Minibinder design against the mannose-specific PTS EIIBCA component

This site on the PTS system mannose-specific EIIBCA component, from the Terrabacteria group, posed a problem of mixed chemistry. Nonpolar helical surface lay between a loop with exposed backbone groups and a rim of charged side chains, so a binder had to cover greasy patches without stripping water from polar groups it could not satisfy. Nothing here was measured; all structures and outcomes are computed predictions.

Target sequence: MYIVGVTSCSTGIAHTYMAAEAIKKAAKKLGYKAKVETQGSIGIENKLSKTDIEGADLIIIATDVSMREPERFQGHKVFNCSTEKFIKNRDQALQEAIEFFS

Starting minibinder, 71 residues: SSSVAILQAAYNLAVAAMFKAIKEARKRGGGGDDDDDDDDDIDDELFDRLKKIIDYFDEIIKRMKELEELE

This is the structural model for those sequences.
């Protein structure tokens, strides 16, 4: 299973990075692969390609603000949540995302 | 600009730099693989400690903003 994610927070770049790590750690615990793009005041990092998005089994949008370039996900089913959802309980948040896609 | 806004900007930049430095140090110590998953894997203990530190700073900034509004 290949999970892709976007995390973004305008006032707390720490939450952006922590949410990205939380997604990756929860996925790794289940034996899944994950790639997470972060968007913050210093720019976009680990940007998802069209191939990443088209090849993904799960798409997680964990943002507290409008993400940049949202048109990349038009026509795709996405799980939207806050950065805090994954930070507070990463394993439960991923389980909820998996159930949303099932 | 207010001193709270400056503090939050500096905090955000310091956290970003810290995460980048941790990831780069793991790449060098991990044998130099290019796209390996190991460079993204922070130890669970370090993750939990960072989470607590970030929560403390978020609370401090929140309280400073509240005090600023009372003036």
């Amino acid at each position: 299973m290949y999970i892709v994610g976007v995390t973004s927070c305008s006032t707390g770049i720490a939450h952006t990075y922590m949410a990205a790590e939380a997604i990756k750690k929860a996925a790794k615990k289940l034996g899944y692969k994950a790639k997470v793009e972060t968007q913050g005041s210093i720019g976009i990092e680990n940007k998802l390609s069209k191939t990443d998005i088209e090849g993904a089994d799960l798409i997680i949008i964990a943002t507290d603000v409008s993400m940049r370039e949202p048109e990349r996900f038009q026509g795709h089913k996405v799980f939207n949540c806050s950065t805090e959802k994954f930070i507070k309980n990463r394993d439960q948040a991923l389980q909820e995302a998996i159930e949303f896609f099932s | 600009s207010s001193s709270v806004a400056i503090l939050q900007a500096a905090y955000n930049l310091a956290v970003a730099a810290m995460f980048k430095a941790i990831k780069e140090a793991r790449k060098r110590g991990g044998g130099g693989d290019d796209d390996d998953d190991d460079d993204d894997d922070i130890d669970d203990e370090l993750f939990d400690r960072l989470k607590k530190i970030i929560d403390y700073f978020d609370e401090i900034i929140k309280r400073m903003k509240e005090l600023e509004e009372l003036e």

The binder met the target with two helices and the loop between them. Each candidate carried one or more swaps in the parent sequence, meaning the best design at that point. Target residues are labelled as such, and all others belong to the binder.

1. With N12Q, predicted binding held steady. On helix 1, N12 had hydrogen-bonded to the backbone of target T11 and rested against target I13. The longer glutamine kept both contacts, added a bond to the backbone of target I13 and touched target G12. The extra contacts brought no clear benefit, and the swap was not kept.

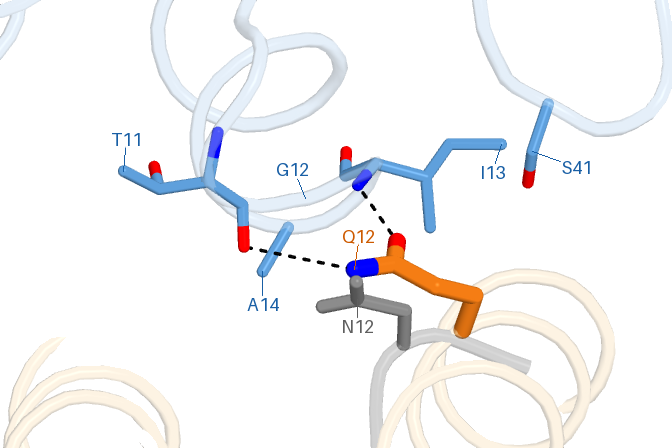
N12Q beside target T11, G12, I13 and A14, with the old side chain gray, the new one orange and target residues blue. These views use one predicted model apiece and draw its polar contacts as dashes; the text follows the consensus of the predictions, so the two can differ.

2. Against the target, the N12S/D41S/I54V candidate was predicted to perform on a par with the parent sequence. S12 bonded to the target backbone at I13 instead of T11. In the loop, S41 gave up salt bridges to target K25 and K28, while V54 on helix 2 kept target M18 but lost target A14. The parent stayed, though the tie suggested that those salt bridges were worth little, as is common for exposed ion pairs.

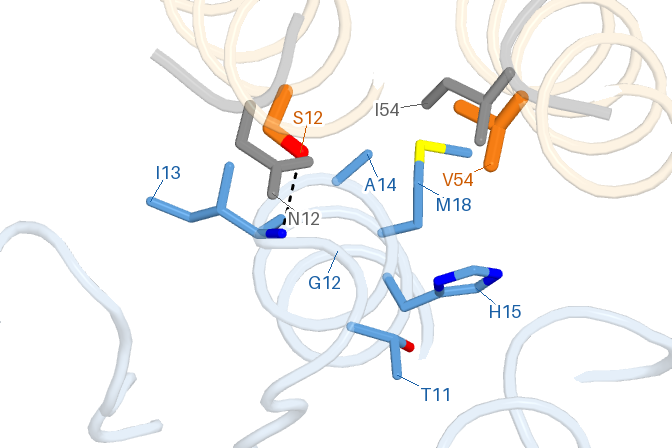
N12S and I54V with target T11, I13, A14 and M18.

3. The Q8T/K23L/D41L binder was expected to be about as tight as the parent sequence. T8 on helix 1 lost the glutamine's bond to the backbone of target T11, and position 23 made no lasting contact either way. L41 traded the salt bridges for packing along target E21, K24, K25 and K28, whose long side chains offer hydrocarbon surface beneath their charged tips. None of the swaps was retained.

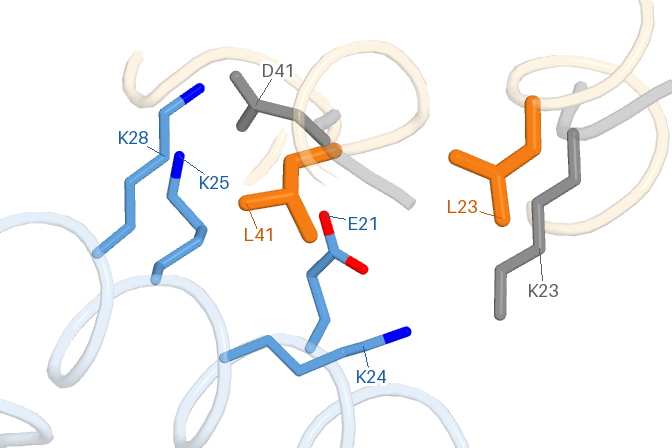
D41L and K23L with target E21, K24, K25 and K28.

4. D58E had essentially no computed effect on binding. Both acids hydrogen-bonded from helix 2 to target H15, and glutamate also leaned against it, while K51 lost its bond to the backbone of target I87. Aspartate apparently reached far enough, and it stayed.

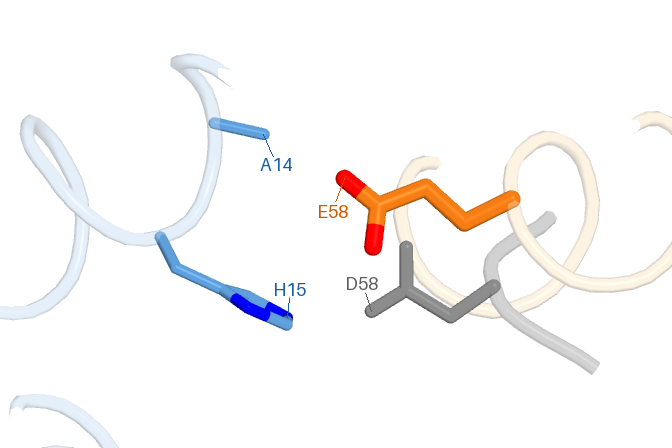
D58E beside target A14 and H15.

5. K51Q/I54L probably made no difference to binding, according to the prediction. On helix 2, Q51 still touched target I87 but lacked the lysine's bonds to the backbone of target I87 and K88. L54 shifted from target A14 and M18 to target H15, and the D41 salt bridges disappeared. These losses seemed tolerable, but the parent sequence remained.

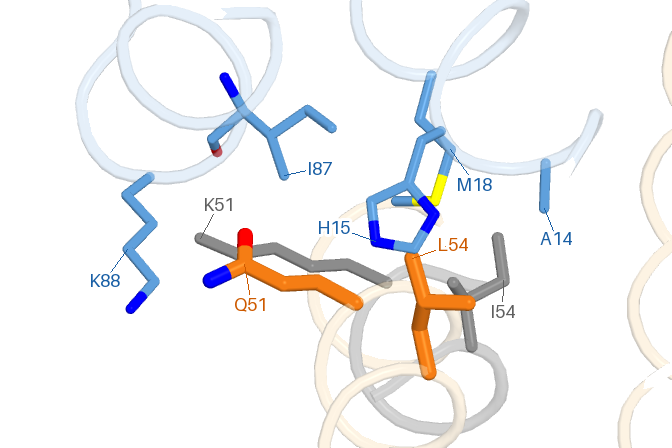
I54L and K51Q with target A14, H15, M18, I87 and K88.

6. With F19Y/D41L, predicted binding improved. F19 on helix 1 had lain against target Y17 and M18. Tyrosine kept the contact with target Y17 and both touched and hydrogen-bonded to target E21, a natural partner for its hydroxyl. L41 replaced its salt bridges with packing along target K24, K25 and K28. Since D41L had been part of a tie in candidate 3, tyrosine was a plausible source of the gain, although neither swap was isolated. Both were carried forward.

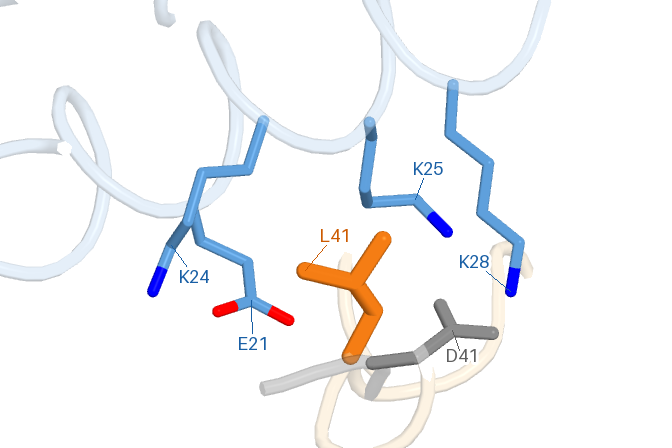
D41L beside target E21, K24, K25 and K28.

7. Against the target, the N12Q form was predicted to outperform the new parent sequence. Here N12 had bonded to the backbone of target A14 and to target H15. Q12 reached the backbone of target I13, A14 and H15 while keeping the histidine bond. Q8 also regained its bond to target T11, although D58 let go of target H15. The same swap had been neutral in candidate 1, so its value apparently depended on how the rest of the binder sat. This time it was kept.

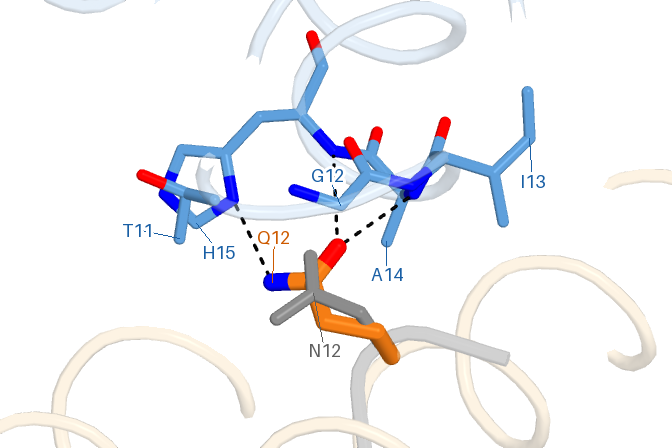
N12Q with target T11, G12, I13, A14 and H15.

8. The I6R/L13Q/I54M binder was expected to be tighter than the parent sequence. Neither R6 nor Q13 on helix 1 made a lasting target contact. I54 had by now touched only target H15, whereas the longer, flexible methionine spread across target A14, H15, M18 and I87, and the D58 bond returned. Better filling of that patch may explain the gain, but the swaps came together, and all three were adopted.

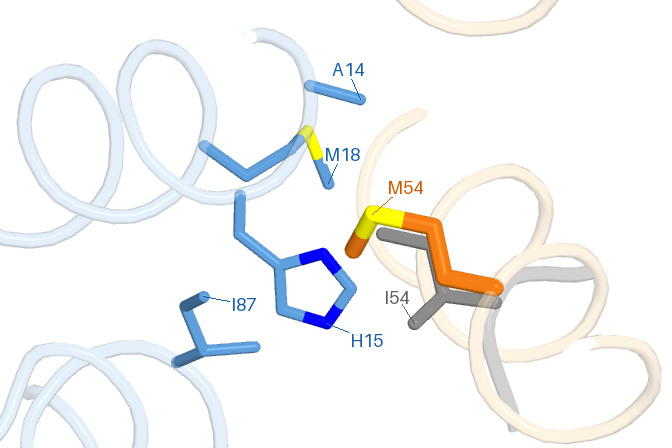
I54M among target A14, H15, M18 and I87.

9. Y19E was computed to be strongly unfavorable. The tyrosine had packed against target Y17 and bonded to target E21, but with glutamate the binder could not be placed reliably. Removing the ring and putting a negative charge near target E21 were both plausible causes. Y19 stayed.

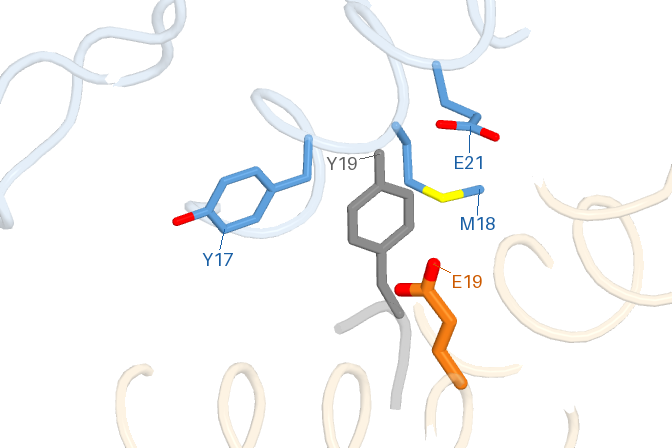
Y19E with target Y17, M18 and E21.

10. A9I/K51V probably impaired binding, going by the prediction. A9 on helix 1 had made no lasting contact, while isoleucine pressed against target T11 and I13. Q8 and Q12 lost backbone bonds to target T11 and I13 respectively, suggesting that added bulk disturbed this polar network despite a new Q12 bond to target T11. V51 touched target I87, as lysine had. The candidate was dropped.

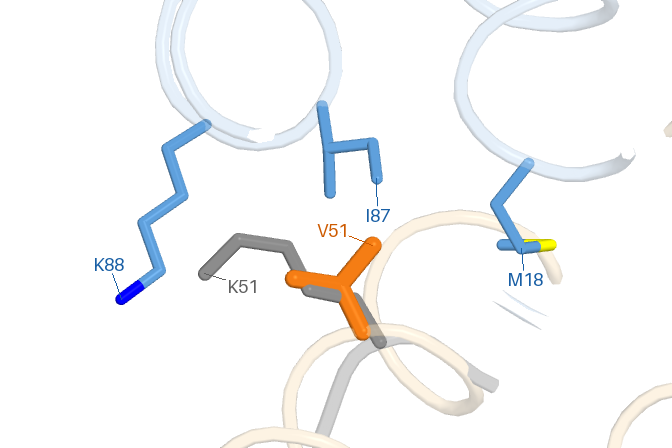
K51V beside target M18, I87 and K88.

11. With D35V/F57G, modelled binding weakened. Neither loop position 35 nor helix 2 position 57 held the target before or after, and only the distant Q8 bond was lost, so contacts explained little. Replacing a large side chain with glycine may have destabilized the helix. The parent sequence stood.

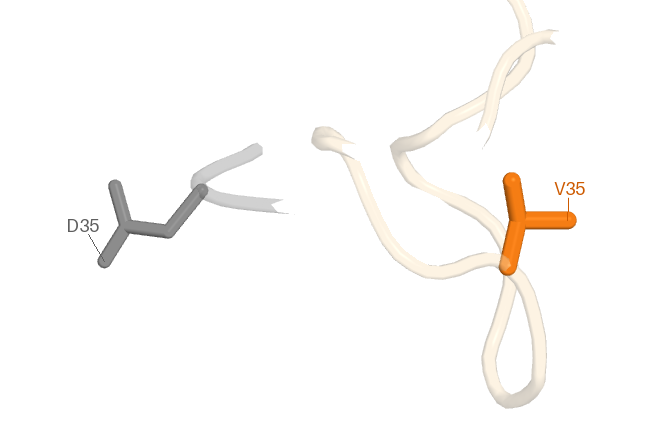
D35V, with the old binder laid onto the new pose and no target residue close enough to draw.

12. Against the target, the Q12M/A16L/F47W form was predicted to perform far worse than the parent sequence. M12 still touched the target but made none of the glutamine's hydrogen bonds. L16 on helix 1 added target I13 to its contact with target Y17, while K20 lost target Y17 and E45. On helix 2, W47 covered target M18, E21, A22 and K25, as phenylalanine had. Losing the amide was one likely cost and crowding another, and all three swaps were discarded.

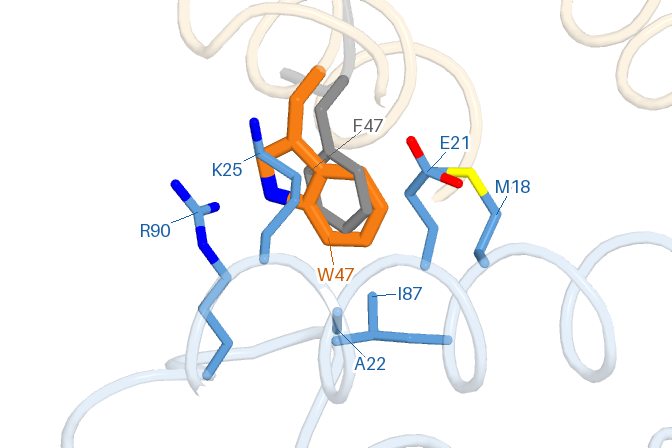
F47W with target M18, E21, A22 and K25.

13. The D40V/D43P/K51V binder was expected to hold more tightly than the parent sequence. Loop positions 40 and 43 only grazed target E21 and K25, before and after. V51 added target K88 to the existing contact with target I87, and D55 formed a salt bridge with target K88. Y19 also gained target M18, and L41 target E21. Removing a positive charge near the target lysine may have helped, as may stiffening the loop with proline. All three were carried forward.

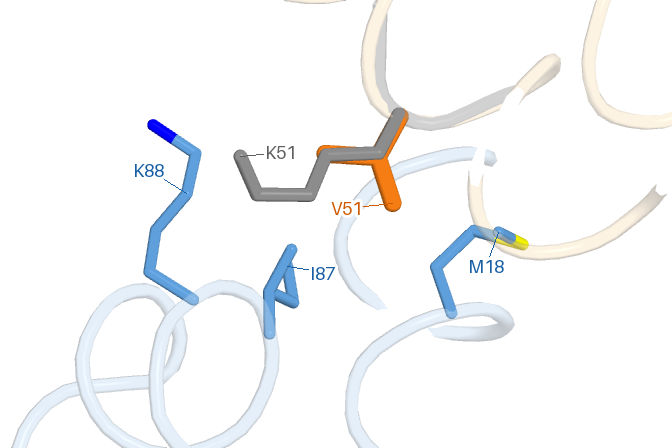
K51V with target M18, I87 and K88.

14. A9I/R49M/L67I was unfavorable in the prediction. Positions 49 and 67 on helix 2 had no lasting target contact in either form. I9 again met target T11 and I13, and Q8 and Q12 lost the same backbone bonds as in candidate 10. That repetition pointed toward A9I, although it was never tried alone. Nothing was kept.

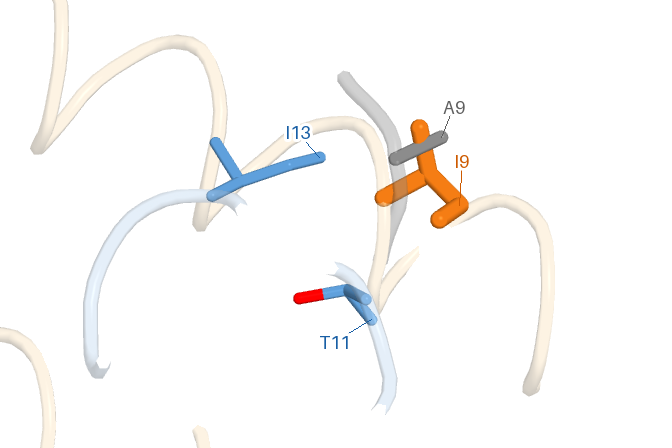
A9I beside target T11 and I13.

15. L41V/D44E/F47H probably impaired binding severely, as modelled. No dependable bound structure emerged. In the parent sequence, L41 lay along the target's lysines, D44 on helix 2 paired with target K25 and R90, and F47 covered the patch around target M18 and A22. Shorter reach, a displaced carboxylate or a more polar ring could each have hurt. The candidate was set aside.

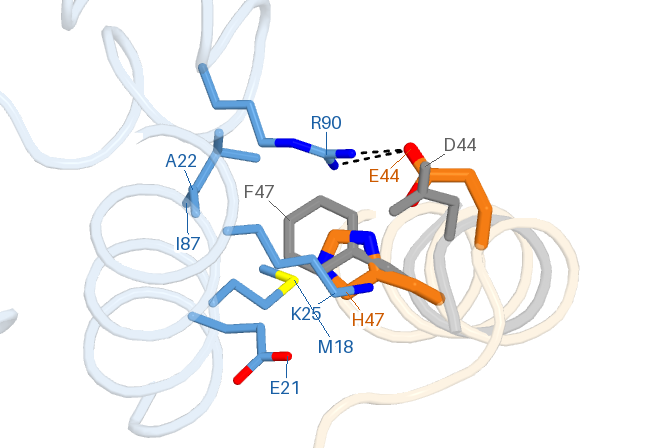
F47H and D44E with target M18, A22, K25 and R90.

16. With D44P/L50K/V51L, predicted binding weakened sharply. The binder's position became uncertain, leaving only the old contacts to reason from. Proline removed the acid that paired with target K25 and R90, lysine put a charge where L50 on helix 2 had met target M18, and leucine added bulk by target I87 and K88. Their effects could not be separated, and none was retained.

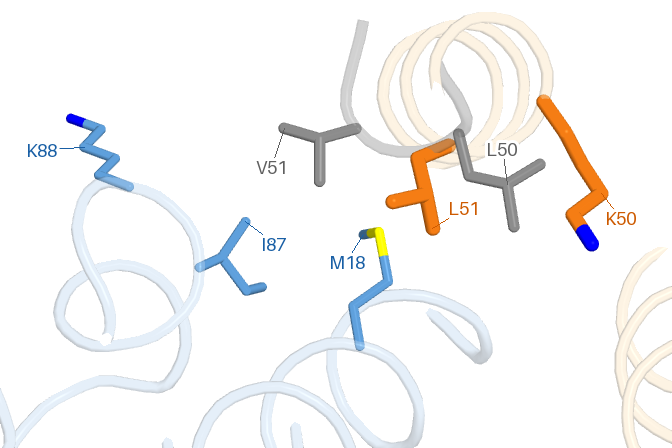
V51L and L50K with target M18, I87 and K88.

17. Against the target, the K20M form was computed to do worse than the parent sequence. Both side chains reached from helix 1 to target Y17, so the local contact did not explain it. Farther away, Q8 and Q12 lost backbone bonds to target T11, I13 and A14, which a new salt bridge from D48 to target R90 apparently did not offset. K20 stayed.

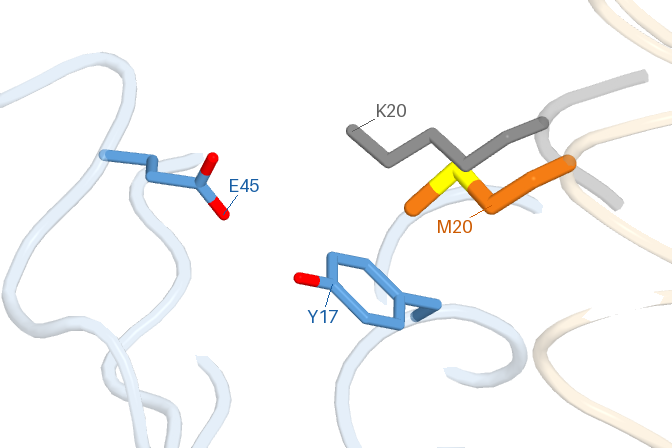
K20M beside target Y17 and E45.

18. The L41R/I42A/F47L binder was expected to be far looser than the parent sequence. It gave no trustworthy complex. Arginine brought positive charge toward target K24, K25 and K28. Alanine trimmed a loop residue that had packed against target E21 and used its own backbone to bond to target E21 and K25, and leucine removed the ring over target M18 and A22. Any of these could have contributed, and the candidate was dropped.

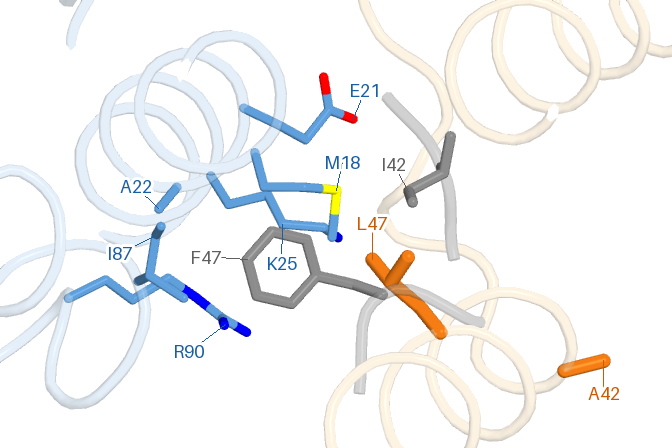
F47L and I42A with target M18, E21, A22 and K25, the variant laid onto the earlier design's pose.

The best design overall was candidate 13, predicted to be far better than the start. It carried I6R/N12Q/L13Q/F19Y/D40V/D41L/D43P/K51V/I54M, and its interface was modelled with confidence.

Final sequence: SSSVARLQAAYQQAVAAMYKAIKEARKRGGGGDDDDDDDVLIPDELFDRLVKIMDYFDEIIKRMKELEELE

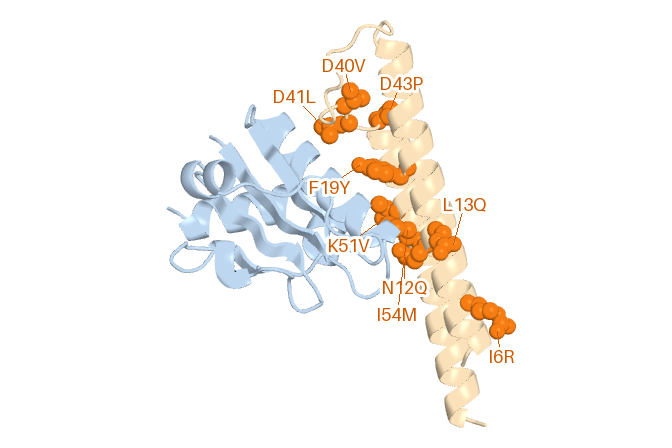
The whole final complex, with the target pale blue, the binder pale orange and side chains that differ from the start as orange spheres.

On helix 1, the predictions favored amides at 8 and 12 for the target backbone from T11 to H15, a small residue at 9, tyrosine at 19 to meet both target Y17 and E21, and lysine at 20. In the loop, they favored L41 along the target's lysines, with the I42 backbone bonding to target E21 and K25. On helix 2, the favored design placed nonpolar F47, L50 and M54 around target M18 and V51 against target I87, with D44, D55 and D58 engaging target K25 and R90, K88, and H15 respectively.

The clearest things to avoid were an acid at 19 and methionine at 20, each tried alone. On the weaker evidence of grouped swaps, the predictions also argued against bulk at 9, a nonpolar residue at 12, positive charge at 41 or 50, replacing F47, and glycine or proline in helix 2.